This site on a DUF4440 domain-containing protein poses a mixed chemical problem. Its phenylalanines, prolines and aliphatic side chains offer nonpolar surface, but they lie among lysines, an arginine, an aspartate and a histidine. A binder has to cover the greasy patches without burying polar groups that lack a partner.

Target sequence: MKNLLLIILLVLAGISTFKAQESITSEQREFEEMARTFQDNYNAGSEKCDEILEAYHRDARLTETAFSGPLKSFTYEQLLQFCPHLPKKEVIETTTEQKLLTSKLGYDYVSQLYIRKSIGDTVRETSSKIWEKRNGKWKIIHVNSLLNKVCK

Starting minibinder, 81 residues: SEEEELAREVQALLEQAQESLDAYLETGSDDDEEEKELSEALFWRGMDLKAVAGADSPLVREYMEKAREVLDEIAEYRARR

Structure prediction before any mutation:
Amino acid sequence: MKNLLLIILLVLAGISTFKAQESITSEQREFEEMARTFQDNYNAGSEKCDEILEAYHRDARLTETAFSGPLKSFTYEQLLQFCPHLPKKEVIETTTEQKLLTSKLGYDYVSQLYIRKSIGDTVRETSSKIWEKRNGKWKIIHVNSLLNKVCK
Amino acid sequence: SEEEELAREVQALLEQAQESLDAYLETGSDDDEEEKELSEALFWRGMDLKAVAGADSPLVREYMEKAREVLDEIAEYRARR
Repeated sequence: MKNLLLIILLVLAGISTFKAQESITSEQREFEEMARTFQDNYNAGSEKCDEILEAYHRDARLTETAFSGPLKSFTYEQLLQFCPHLPKKEVIETTTEQKLLTSKLGYDYVSQLYIRKSIGDTVRETSSKIWEKRNGKWKIIHVNSLLNKVCK
Repeated sequence: SEEEELAREVQALLEQAQESLDAYLETGSDDDEEEKELSEALFWRGMDLKAVAGADSPLVREYMEKAREVLDEIAEYRARR
């Protein structure tokens, strides 16, 4: 009788821990899927501009370092100007790390190797994003991007 | 310098894109693939030029504005067919 009661309590405690772990995993998976959908839209280029632009908060801090150039900032209005001309990317390789930090904050790291066929080169674009959930929707509030040419 | 080389490449692409657009307007020819390749090349080289430019270079700003105008005109033409 006593040993059976202890076993039942241990099983019930394990079930509760498993349910809590499952919920956290579910939120993490949902964040990952959202971030992956954004990246797919970005890679598709100008035909997905509505989806791309909708993901950014209007006041997001957007910065980039590319090639030999200095760190530069750009604005949401500049995104509006560039997006209609954004080419589709021919992606060779993608590495991601997406981590939900709180129920309302997520870190999203993507490193992509892609070919720019029209000019005959290959670049690696690495981005680090902070996403914030506002009114039930995820919005980018911070981006830092690094763009490098690949030798050979 | 890298900025100067890219500026020349952007200017050459602007001339090619404008010539292609002018030919489309005169002949009615619809070579979407050539226009697409020129548009994408101009976009990529324009972005590269912007990235490597020093602070607010007036020459780079001029080329970037011209590139944006040509890209906008090509996009309007492709939308109308």

All structures and binding outcomes here are computed, and none has been checked by experiment.

The binder initially docks mainly through helix 2. Its F43, W44 and M47 cover target residues including F82, H85, P87 and I119, while its D48 forms a salt bridge with target R116. Each design applies script-chosen replacements to the incumbent, the best design so far.

## Design 1

According to the structural model, E40D/L59R increases binding to the target. On helix 2, the shorter D40 rests against target P87 as E40 did. Position 59, on helix 3, has no steady contact before or after, so the contacts leave the gain unexplained. Both replacements are carried forward.

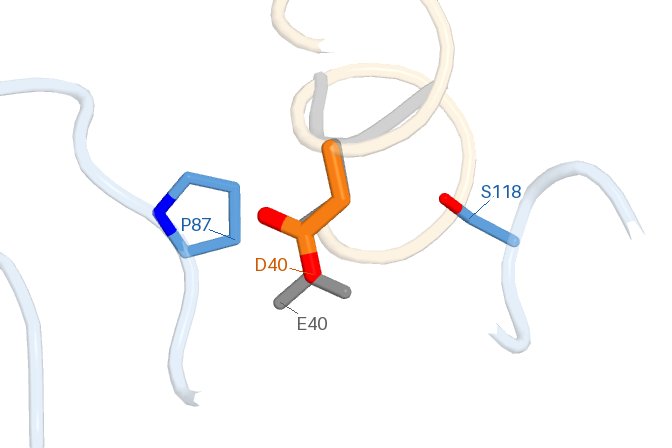
E40D beside target P87 and S118, with the old side chain gray, the new one orange and target residues blue. Throughout, dashed lines are the polar contacts of just the one model drawn; the description keeps to bonds found in a majority of the models.

## Design 2

Following L25I/K50Y/G54P, this binder is predicted to bind the target more tightly. On helix 2, K50 only grazed target K72 and Q78, whereas Y50 lies against K72 and F74 and makes a backbone hydrogen bond to K72. Loop position 54 still just brushes K72.

On helix 1, I25 reaches target P84 and H85, where L25 had no steady contact. Binder L21 and D22 also engage H85, while binder E2 releases target S68. Aromatic packing and a better-seated helix 1 plausibly both help, though no replacement is isolated. This becomes the incumbent.

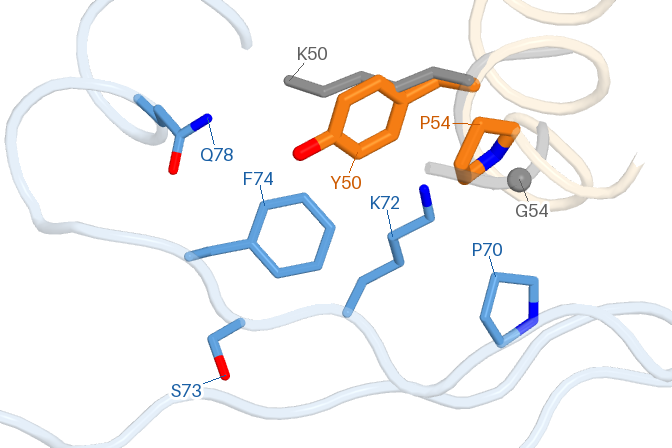
K50Y and G54P near target P70, K72, F74 and Q78.

## Design 3

In this binder, Q18L/L21M/R45K sharply reduces predicted binding. Binder Q18 hydrogen-bonded to target H85, L21 lay against that ring, and R45 touched target I119. None of the new residues holds a contact, and binder I25 also leaves H85. Uncovering the histidine probably contributes.

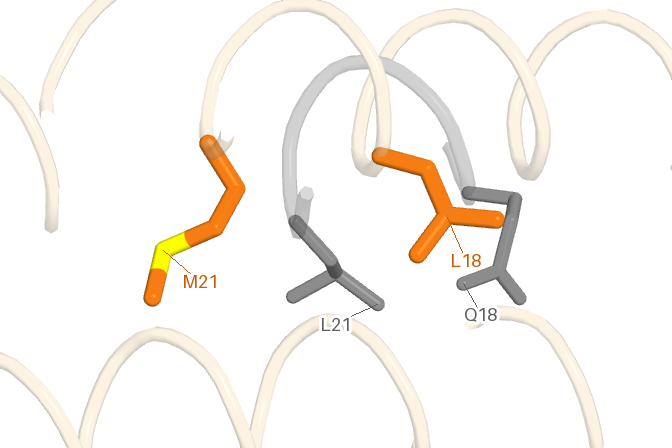
Q18L and L21M, with the old binder laid onto the new pose and no target residue close enough to draw.

## Design 4

The E3K/R80S variant's predicted grip on the target is far looser than before. Neither E3 on helix 1 nor R80 on helix 3 had a steady target contact, yet the variant cannot be docked reliably. The contacts do not explain this.

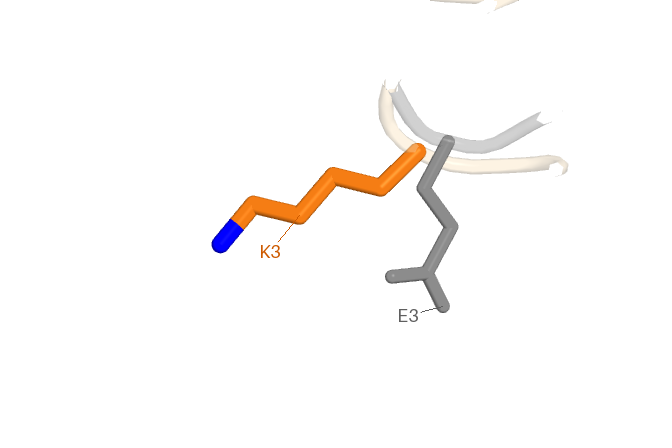
E3K laid onto the incumbent's pose, with no target residue nearby.

## Design 5

D22T/D40L/M47L greatly weakens modelled binding, leaving no dependable pose. In the incumbent, D22 hydrogen-bonds to target H85, D40 meets P87 and M47 meets F82. Threonine and branched leucine may not reproduce those fits, but their effects cannot be separated.

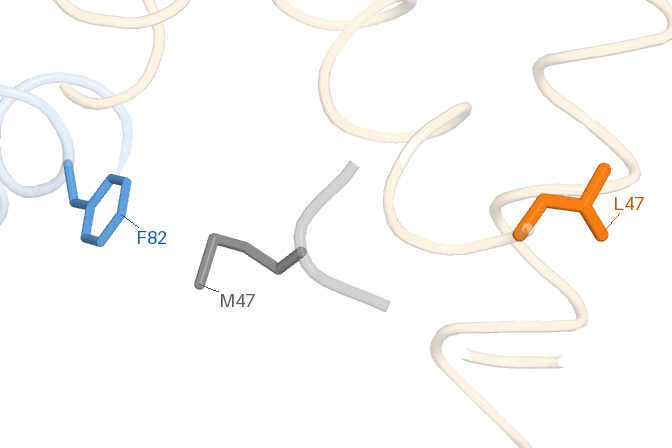
M47L laid onto the incumbent's pose beside target F82.

## Design 6

Q18Y/W44Y/D48Y on the target: probable impairment, predicted to be large. The binder's placement becomes uncertain. Its Q18 bonded to target H85, W44 spanned P87, R116 and I119, and D48 paired with R116 and K149. Tyrosine offers less surface than tryptophan and lacks aspartate's charge, so both packing and ion pairing may suffer.

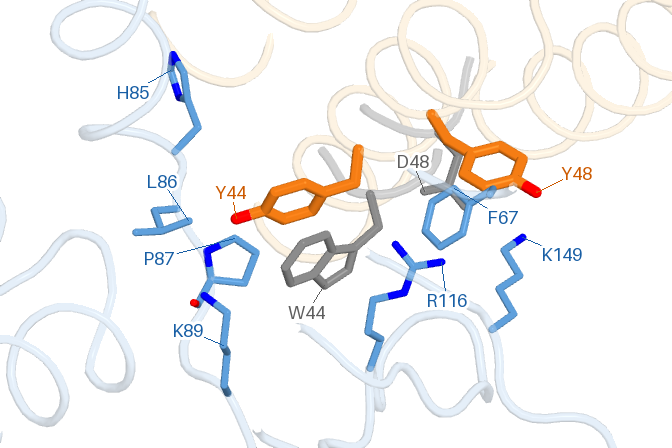
W44Y and D48Y laid onto the incumbent's pose among target F67, P87, R116 and K149.

## Design 7

According to the structural model, E62Y/E73Q decreases binding. Neither helix 3 position has a steady contact before or after. Even so, binder L21, D22 and I25 lose target H85, and binder R45 approaches the like-charged target R116. Removing two negative charges might alter the seating indirectly.

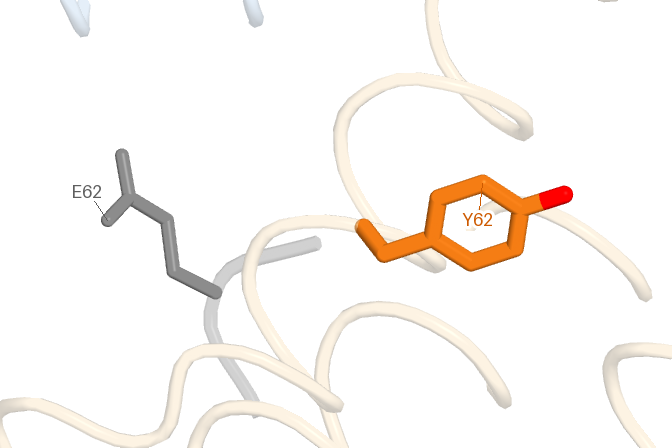
E62Y, with the old binder laid onto the new pose and no target residue nearby.

## Design 8

Following L21A/Y50W/A53Y, this binder is expected to bind much less tightly. W50 keeps the contacts with target K72 and F74, and loop residue Y53 keeps the backbone hydrogen bond to K72. The small A21, however, loses target H85, as do binder D22 and I25. This points tentatively to helix 1 as the source of the loss.

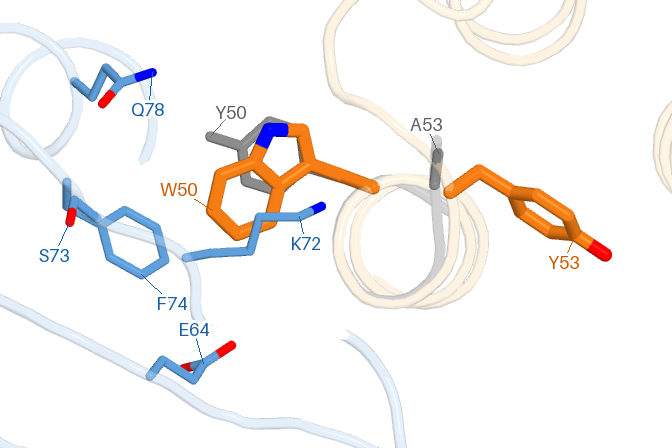
Y50W and A53Y near target E64, K72 and F74.

## Design 9

In this binder, K36E/Y50F reduces predicted binding. Position 36 on helix 2 still has no steady contact, and F50 retains tyrosine's contacts with target K72 and F74. Binder L21, D22 and I25 again release target H85. The contacts do not reveal whether the charge reversal or the missing hydroxyl is responsible.

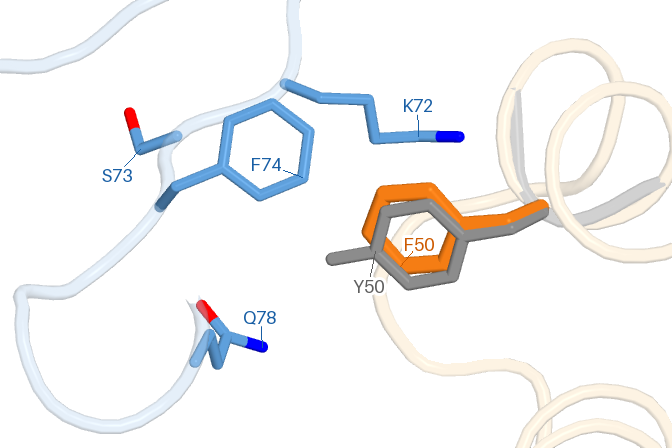
Y50F beside target K72, S73, F74 and Q78.

## Design 10

The E2L/A55S variant's modelled grip is looser than before. Position 2 on helix 1 has no steady contact either way, and loop residue S55 gains only a glancing touch on target L71 and K72. The same three helix 1 contacts with target H85 disappear, with no evident local cause.

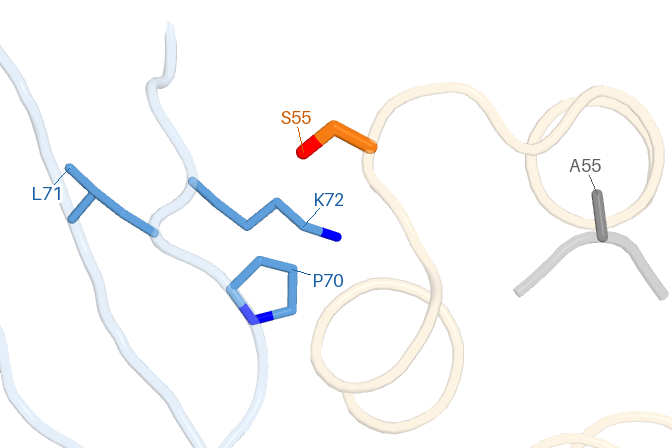
A55S near target P70, L71 and K72, with the old binder laid onto the new pose.

## Design 11

A55S/R80S leaves predicted binding essentially unchanged. S55 skims target P70 and position 80 still holds no contact, so the incumbent stays. Tolerance of this pair suggests that E3K drives the loss in design 4 and E2L the loss in design 10, although neither is tested alone.

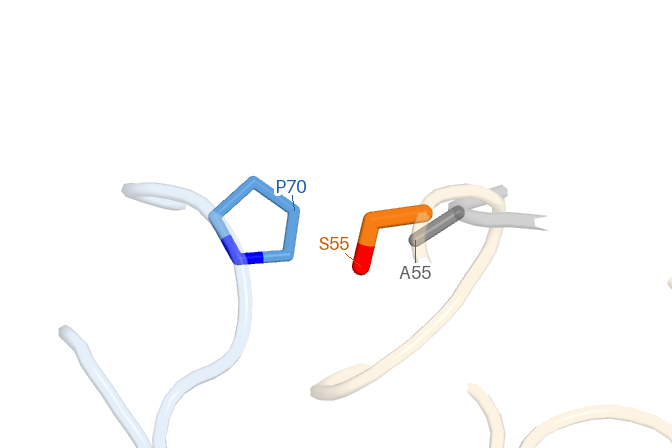
A55S beside target P70.

## Design 12

F43L/A51E on the target: probable impairment, computed to be severe. No reliable pose emerges. Binder F43 covered target H85, L86 and P87, a surface leucine may fill less well. Binder A51 sat lightly against target A66, F67 and their neighbours, where a larger, charged glutamate may not fit.

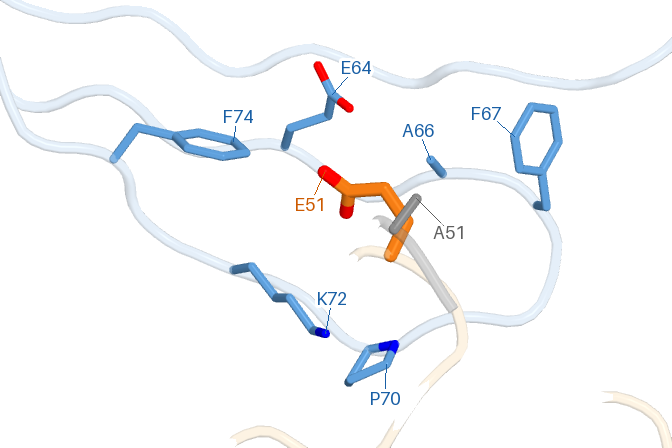
A51E among target E64, A66, F67, P70, K72 and F74.

## Design 13

According to the structural model, D22K/I25K/Y50D greatly decreases binding. D50 trades packing against target K72 and F74 for a salt bridge with K72, while the new lysines lose their predecessors' hold on target P84 and H85. The pose shifts, breaking binder D40's contact with target P87 and A41's hydrogen bond to target S118. The new ion pair apparently cannot compensate.

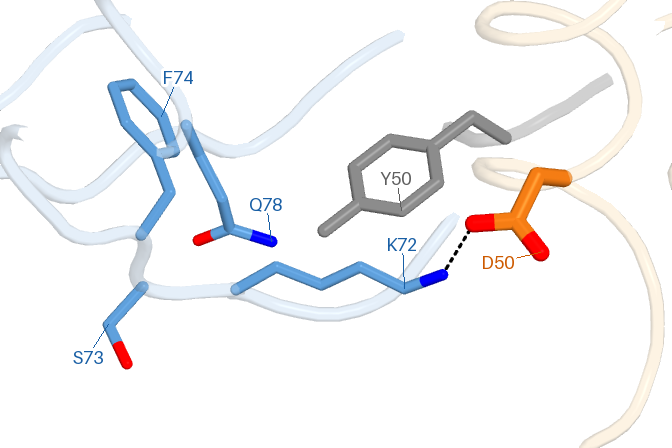
Y50D beside target K72, S73, F74 and Q78.

## Design 14

Following Q18H/D48P, this binder is predicted to bind far less tightly, and its pose is unresolved. Proline removes the charge that paired with target R116 and K149 and, lacking a backbone NH, probably distorts helix 2. H18 may also fail to preserve glutamine's bond to target H85.

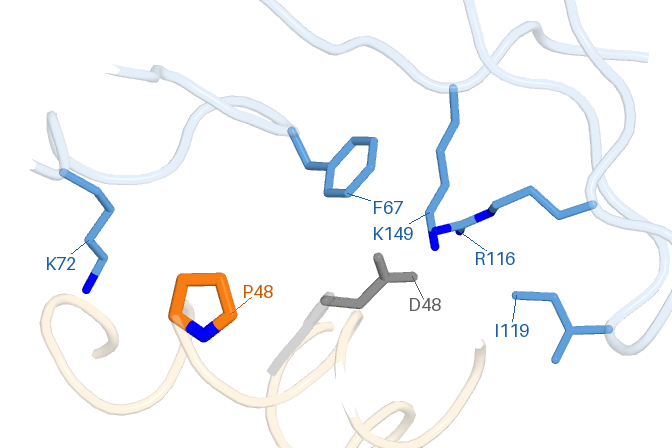
D48P laid onto the incumbent's pose near target F67, R116 and K149.

## Design 15

In this binder, M47F/D48M/V52L drastically reduces computed binding, and docking becomes uncertain. All three lie on helix 2. M48 cannot form aspartate's salt bridges, while the bulkier F47 and L52 may crowd target F82 and F67, which M47 and V52 respectively touched and grazed.

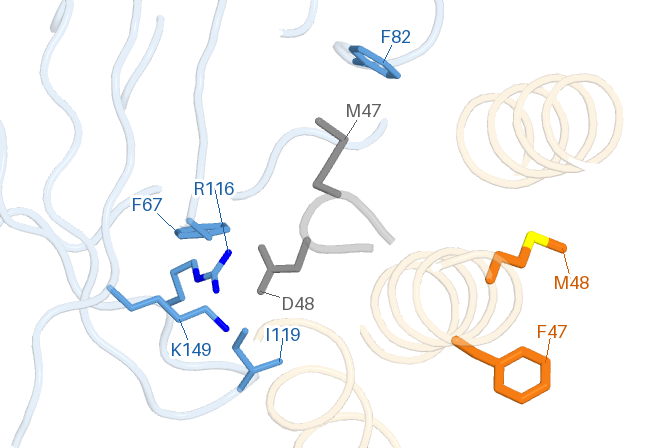
D48M and M47F laid onto the incumbent's pose near target F67, F82, R116 and K149.

## Design 16

The I25V/M47L variant's predicted grip is looser than before. V25 loses target P84 and H85, and L47 loses target F82, although binder F43 now reaches it. Binder L21 and D22 also leave H85. Both new side chains are shorter, which suggests that reach matters here.

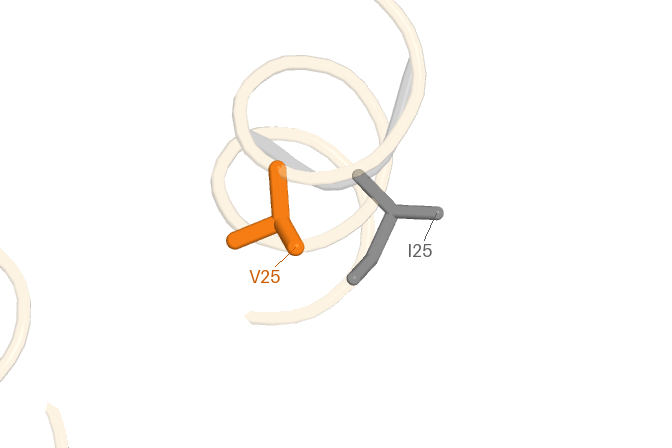
I25V, with the old binder laid onto the new pose and no target residue nearby.

## Design 17

D40G/F43L/R59K greatly weakens modelled binding, with no trustworthy pose. Binder D40 and F43 both rested on target P87, and in the incumbent R59 hydrogen-bonds to the backbone of target F67. Glycine may loosen helix 2, leucine removes a ring, and lysine may miss arginine's bond.

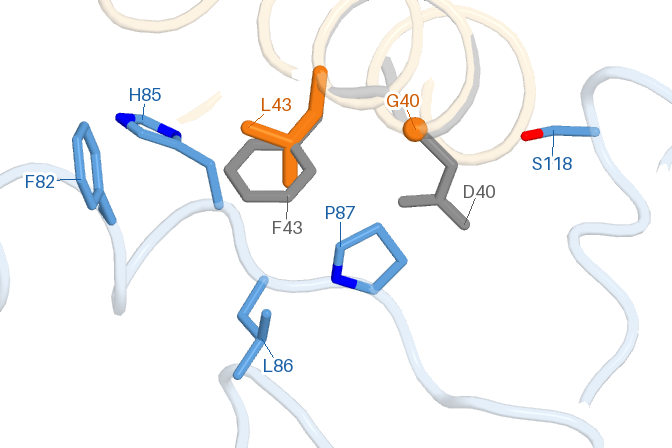
F43L and D40G laid onto the incumbent's pose near target H85, L86, P87 and S118.

## The final incumbent

Design 2 is the best overall. It carries L25I/E40D/K50Y/G54P/L59R and is predicted to bind far better than the start, with a confidently modelled interface.

Final sequence: SEEEELAREVQALLEQAQESLDAYIETGSDDDEEEKELSDALFWRGMDLYAVAPADSPRVREYMEKAREVLDEIAEYRARR

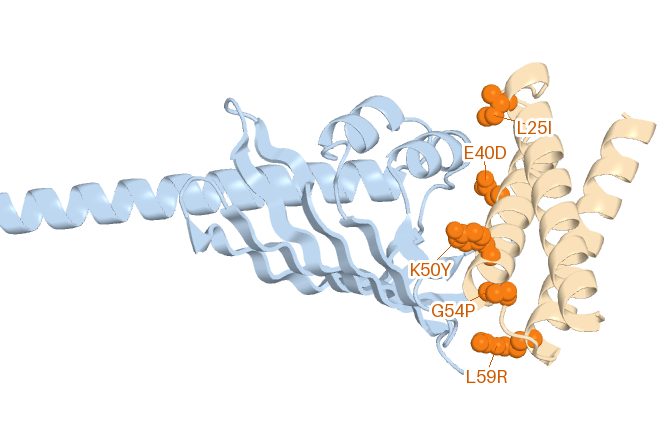
The final complex, with the target pale blue, the binder pale orange and side chains that differ from the start as orange spheres.

## What this target wants

The predictions favor a helix 2 with large nonpolar side chains: F43 against target H85, L86 and P87, W44 across P87, R116 and I119, and M47 reaching F82. Beside them, they favor an acid at binder position 48 to pair with target R116 and K149, and tyrosine at 50 against target K72 and F74. Binder R59 and Y63 add hydrogen bonds from helix 3.

They also favor surrounding target H85 from helix 1, with hydrogen bonds from Q18 and D22 and aliphatic packing from L21 and I25. Every weaker variant with an interpretable pose loses part of this cluster, sometimes through distant replacements.

The models disfavor variants that remove the charge at 48, shrink the packing side chains, or add bulk at 51 and 52. Surface charges also deserve caution, even where they touch nothing on the target. Because replacements are always tested in groups, these preferences for single positions remain inferences.